Engineer: The target is an antitoxin, possibly a single domain of it: MPTIKPVSELRNNFKKISELCHEEGEPVFLTKNGHGDMVVMSLGLYEKQQALLELYQKLSKAETESLSEAPKTSHDKLMKEMKAKLNE

The starting design is a 94-residue minibinder: SNQFKERIEIFIQILEKIKEGGLTREYVEVAQKGFSGYAKTTDSPDGKAFANEVLLFLKELKENIDDPKKLAAIAERYRKRILALFDAIIAAAQ

How does it sit?

Analyst: Binder helix 1 runs along target K58 to E65 and also reaches the target helix bearing M79, M82 and L86. Binder helix 4 lies against that same helix, while helix 2 covers target A51, L52, L55 and Y56. All structures and outcomes here come from computation, with no experimental measurement.

Engineer: The first round is N2D, where binder N2 only grazes target E65 and L78. Quick sanity check: gain, loss, or wash?

Analyst: A predicted wash, so N2 stays. The aspartate rests against target E65, but their like charges may cancel any benefit.

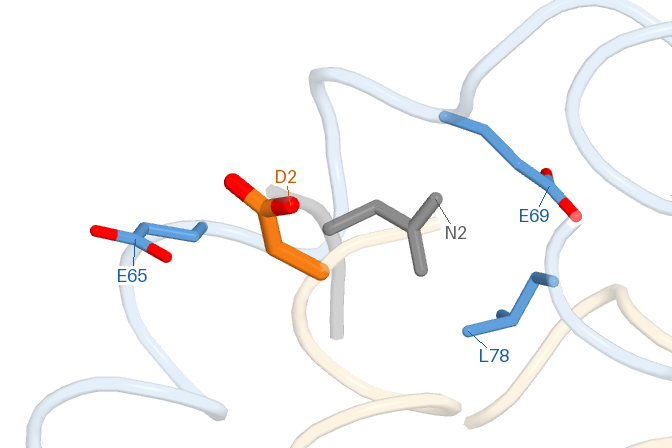
N2D near target E65, E69 and L78, with the old side chain gray, the new one orange and target residues blue. These views use one predicted model apiece and draw its polar contacts as dashes; the text goes by what most predictions agree on, which may be fewer bonds.

Engineer: Binder F86 lies against target M79, M82, K83 and L86. Might the F86I variant be expected to bind more poorly?

Analyst: No, predicted binding is similar, and F86 stays. Isoleucine still reaches target M79 and K83, which may be enough.

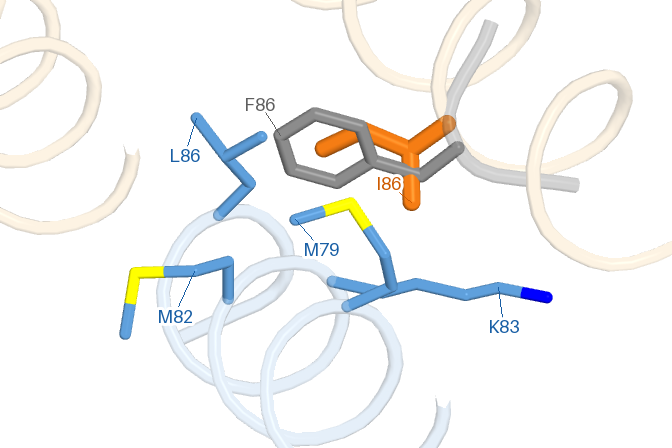
F86I with target M79, M82, K83 and L86.

Engineer: Binder Y27, in helix 2, covers target A51, L52 and L55. Is binding better with Y27R?

Analyst: No, it is predicted to be far worse. No reliable pose emerges, so there are no contacts to read. A charged group plausibly suits this nonpolar patch poorly.

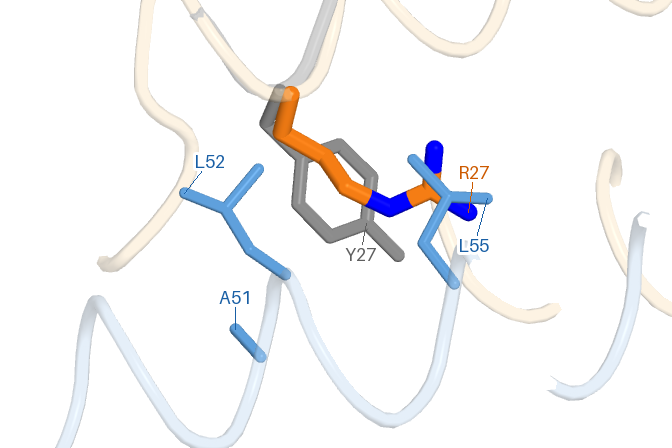
Y27R laid onto the earlier design's pose, with target A51, L52 and L55.

Engineer: Next come E6T and Q13L together in helix 1. Binder E6 touches target A62 and forms a salt bridge with K61, but sits near the like-charged E65. Binder Q13 touches target K58. Gain, loss, or wash?

Analyst: A large predicted gain, making this the best design so far. Binder T6 hydrogen-bonds to target K61 and E65, L13 meets target E54, and binder R7 gains a salt bridge to target E63. Trading repulsion for a hydrogen bond may help, but neither mutation can take the credit alone.

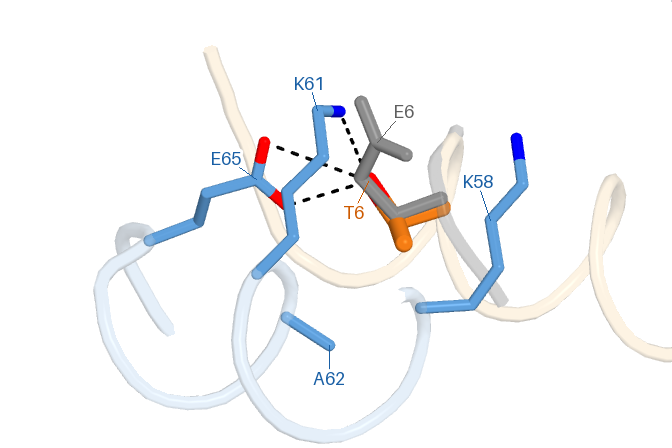
E6T with target K58, K61, A62 and E65.

Engineer: On that design, take Q3Y with D46E. Binder Q3 hydrogen-bonds to the backbone of target A62, E65 and S66. Binder D46, in helix 3, hydrogen-bonds to target H75 near E69. Should we expect poorer binding?

Analyst: No, modelled binding is similar, and neither is kept. The tyrosine lies against target E65 and L78, and the glutamate still touches target H75. New packing may offset the lost hydrogen bonds, though the separate effects are unclear.

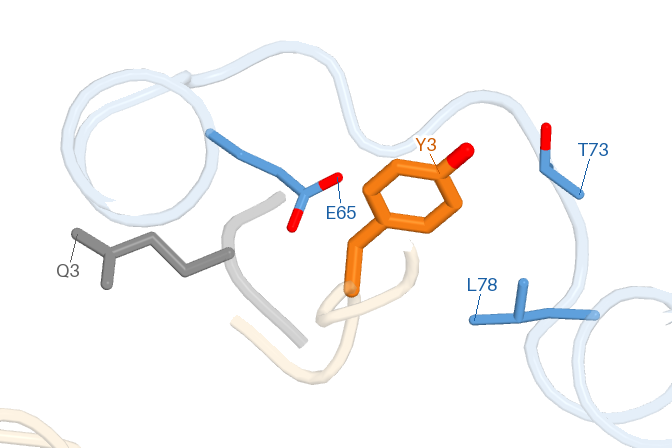
Q3Y, with the old binder laid onto the new pose, beside target E65, T73 and L78.

Engineer: Back to binder Y27, over target A51, L52 and L55. Does Y27V improve binding?

Analyst: No, the prediction is worse. Valine keeps target A51 and L52 but falls short of L55. Together with the arginine result, this suggests the site needs both reach and a broad nonpolar face.

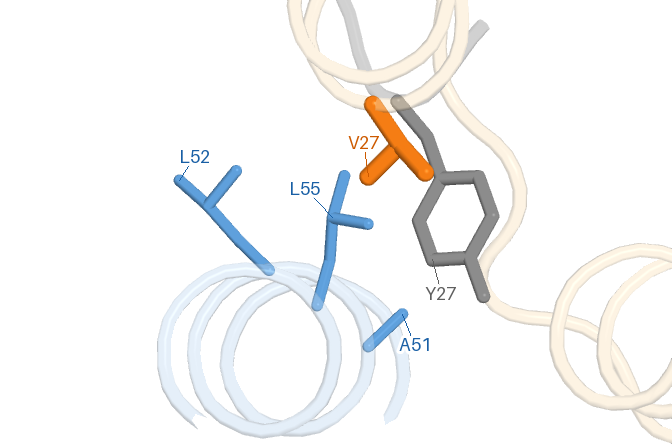
Y27V with target A51, L52 and L55.

Engineer: Binder G22 sits in a loop with no lasting target contact. Quick check on G22V: gain, loss, or wash?

Analyst: A predicted gain, so it joins T6 and L13 in the best design so far. Valine nestles against target E47, K48 and A51, and binder K17 gains a salt bridge to target E54. The side chain probably extends the interface where glycine offers nothing to pack, although some contacts with target L67 disappear.

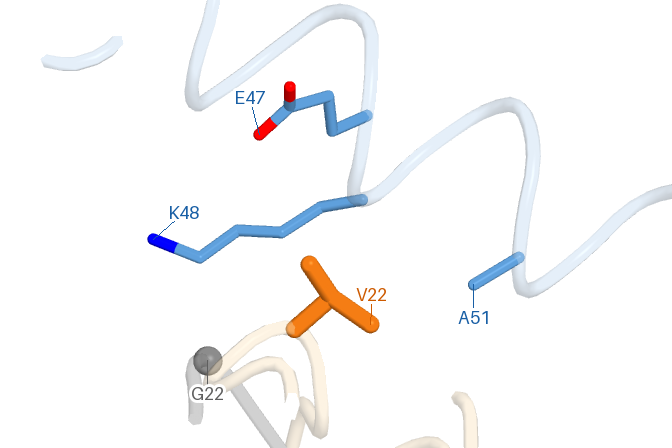
G22V with target E47, K48 and A51.

Engineer: Binder V30, in helix 2, now touches target L52, L55 and Y56. Might V30T bind more poorly?

Analyst: No, similar binding is expected, and V30 stays. Threonine loses target L52 but holds L55 and Y56, perhaps because its branched shape resembles valine's.

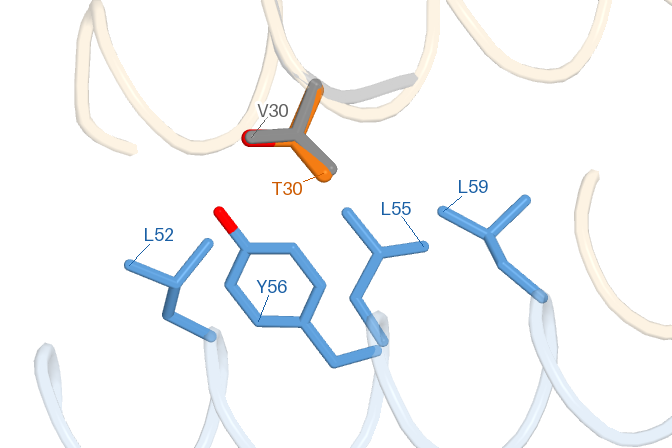
V30T with target L52, L55, Y56 and L59.

Engineer: Binder F86 still spans target M79, M82, K83 and L86. Does the design bind better with F86Y?

Analyst: No, computed binding is worse. Tyrosine retains only target M79 and M82, and binder Q3 loses backbone hydrogen bonds. Since isoleucine is tolerated, the likely trouble is the added hydroxyl in a greasy site.

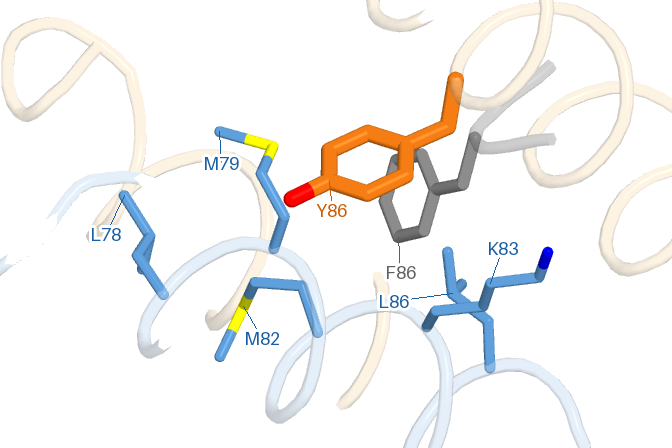
F86Y with target L78, M79, M82, K83 and L86.

Engineer: Binder I10, in helix 1, rests on target K58 and L59. Is I10A a gain, loss, or wash?

Analyst: A predicted loss. Alanine hardly reaches either residue. Binder E9 gains a salt bridge to target K58, but that apparently cannot replace the hydrophobic packing.

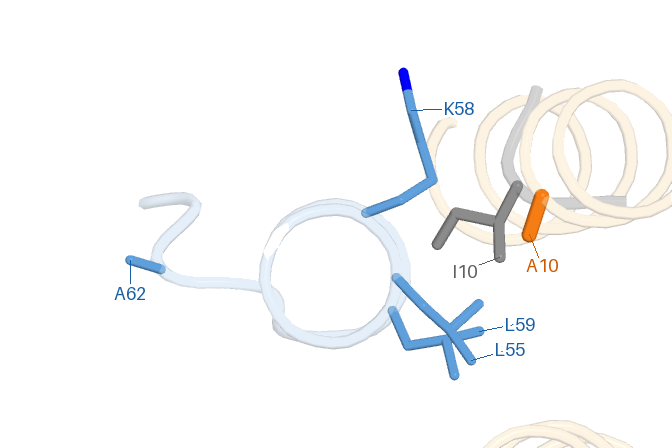
I10A with target L55, K58, L59 and A62.

Engineer: F86I comes up again, now alongside T6, L13 and V22. Might removing the ring from target M79, M82, K83 and L86 weaken binding here?

Analyst: No, the prediction is again about the same, and F86 remains. Isoleucine touches only target M79, while hydrogen bonds appear elsewhere to target E69 and K72. Aromaticity itself seems dispensable.

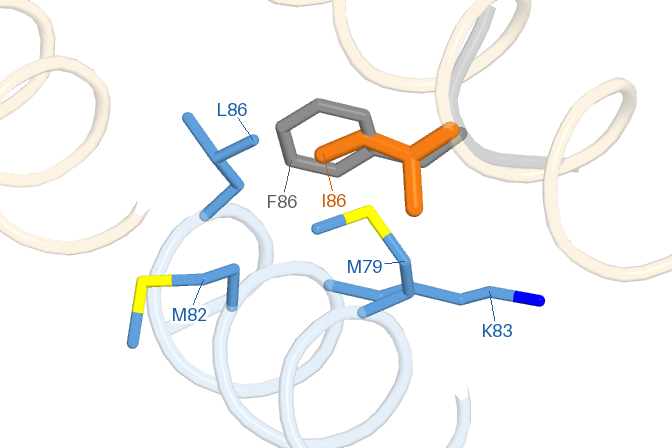
F86I beside target M79, M82, K83 and L86.

Engineer: This round pairs G34P and Y38P in helix 2. Binder G34 brushes target L59, and binder Y38 leans on target L67. Is binding better?

Analyst: No, it is modelled as far worse. Binder P34 meets target L59, but P38 has no stable contact. Proline lacks the backbone hydrogen a helix relies on, so distortion is plausible, though the blame cannot be divided.

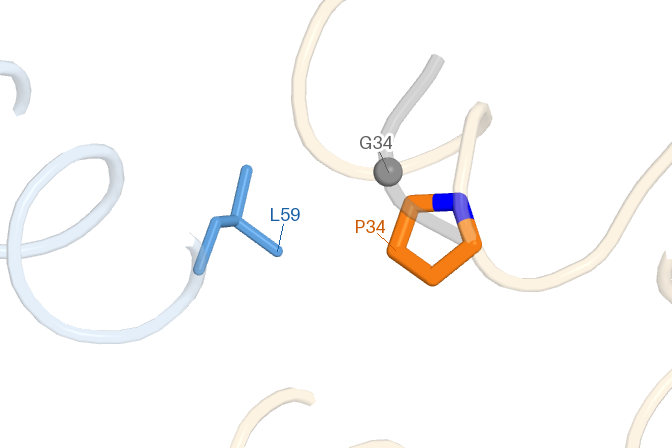
G34P with target L59.

Engineer: Binder I8, in helix 1, touches target M82. Sanity check on I8Y: gain, loss, or wash?

Analyst: A predicted gain, and Y8 enters the best design so far. Tyrosine keeps that contact and hydrogen-bonds to the backbone of target M82 and L86. Its hydroxyl probably pays off because it has partners within reach.

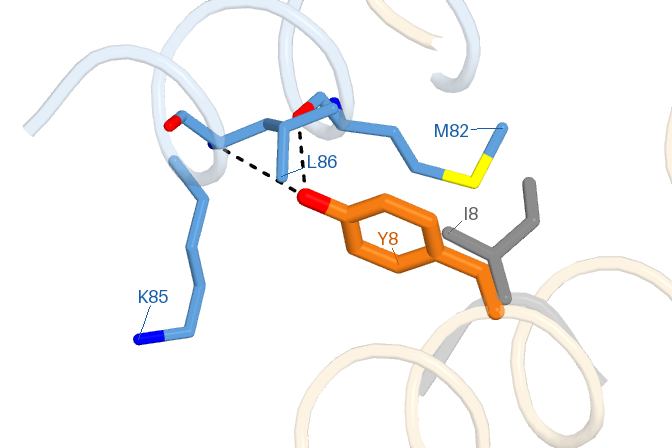
I8Y with target M82, K85 and L86.

Engineer: Now D46E alone. Binder D46 still touches and hydrogen-bonds to target H75, close to E69. Might this variant bind more poorly?

Analyst: Yes, far poorer binding is expected. Glutamate loses target H75 entirely while staying near the negative E69. In the neutral pairing with Q3Y it still touches the histidine, so the cost of its extra length may depend on the surrounding design.

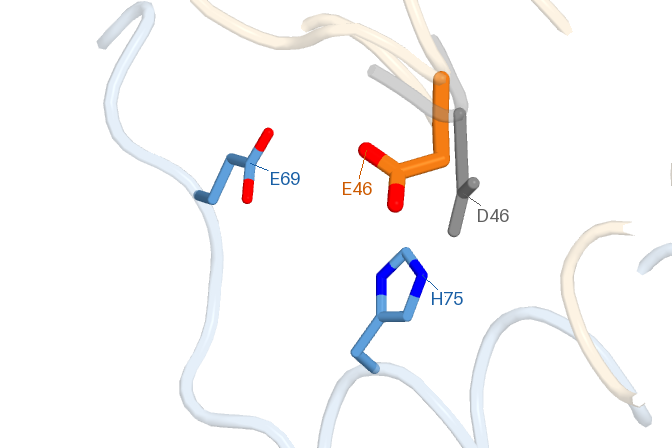
D46E with target E69 and H75.

Engineer: Take A31M with F86M. Binder A31, in helix 2, skims target L55, and binder F86 now contacts target M79, M82 and K83. Does the pair bind better?

Analyst: No, the prediction is far worse. Binder M31 settles against target L55, and M86 keeps the ring's partners, so those contacts don't explain it. The binder's N-terminus loses contacts with target A62 and S66, but neither mutation can be singled out.

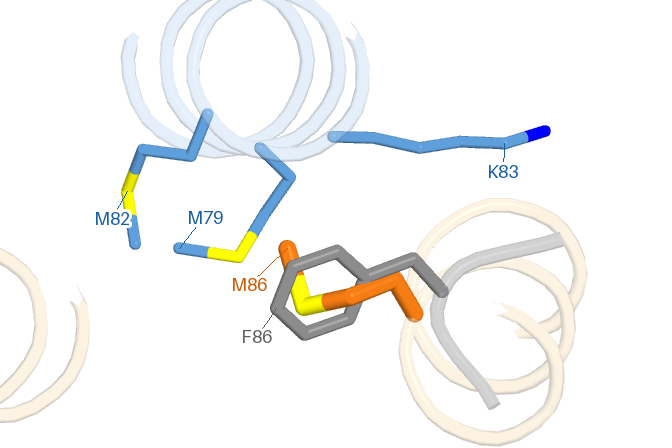
F86M with target M79, M82 and K83.

Engineer: Binder L13 rests against target E54. Is L13R a gain, loss, or wash?

Analyst: A large predicted loss, even though arginine forms a salt bridge with target E54. Contacts with target A62 and S66 drop away elsewhere. Perhaps the charge pair cannot repay the lost leucine packing, especially with positive target K58 nearby.

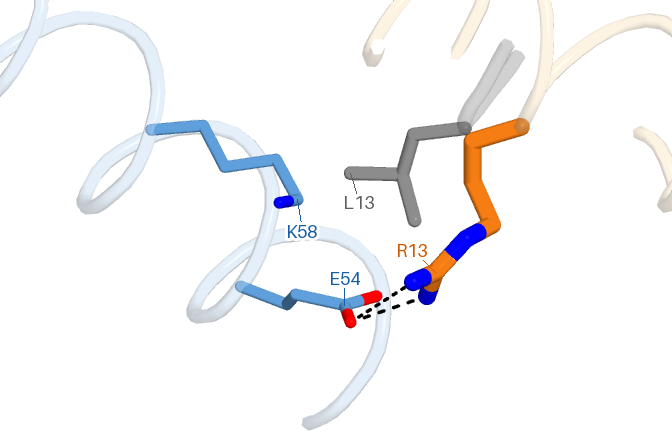
L13R with target E54 and K58.

Engineer: Which design ranks best overall?

Analyst: The one carrying E6T, I8Y, Q13L and G22V. It has a confidently modelled interface and is predicted to bind far better than the start: SNQFKTRYEIFILILEKIKEGVLTREYVEVAQKGFSGYAKTTDSPDGKAFANEVLLFLKELKENIDDPKKLAAIAERYRKRILALFDAIIAAAQ

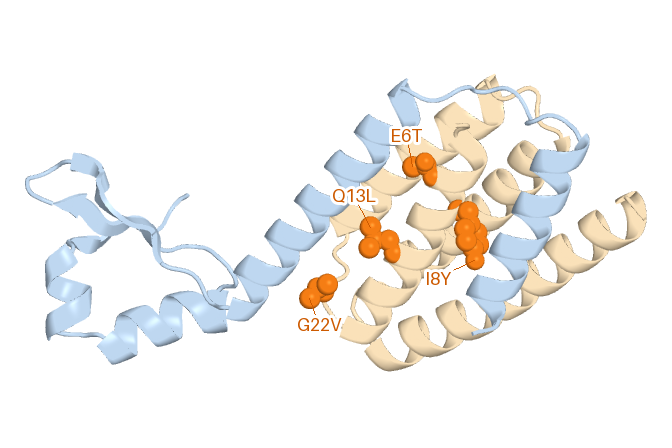
The whole final complex, with the target pale blue, the binder pale orange and side chains that differ from the start as orange spheres.

Engineer: So what does this target want from a binder?

Analyst: The predictions favor nonpolar packing along its helices. That means a large ring at binder 27 over target A51, L52 and L55, more bulk than alanine at binder 10, and phenylalanine or isoleucine at binder 86 against target M79. Valine at binder 22 extends the packing, while position 30 accepts valine or threonine.

They also favor well-placed hydrogen bonds: binder Y8 to the target backbone and binder D46 to target H75. Binder T6 and L13 are supported as a pair.

They disfavor arginine at binder 13 or 27, valine at 27, alanine at 10, tyrosine at 86, and glutamate at 46 on its own. The paired prolines at 34 and 38 and the paired methionines at 31 and 86 are also best avoided.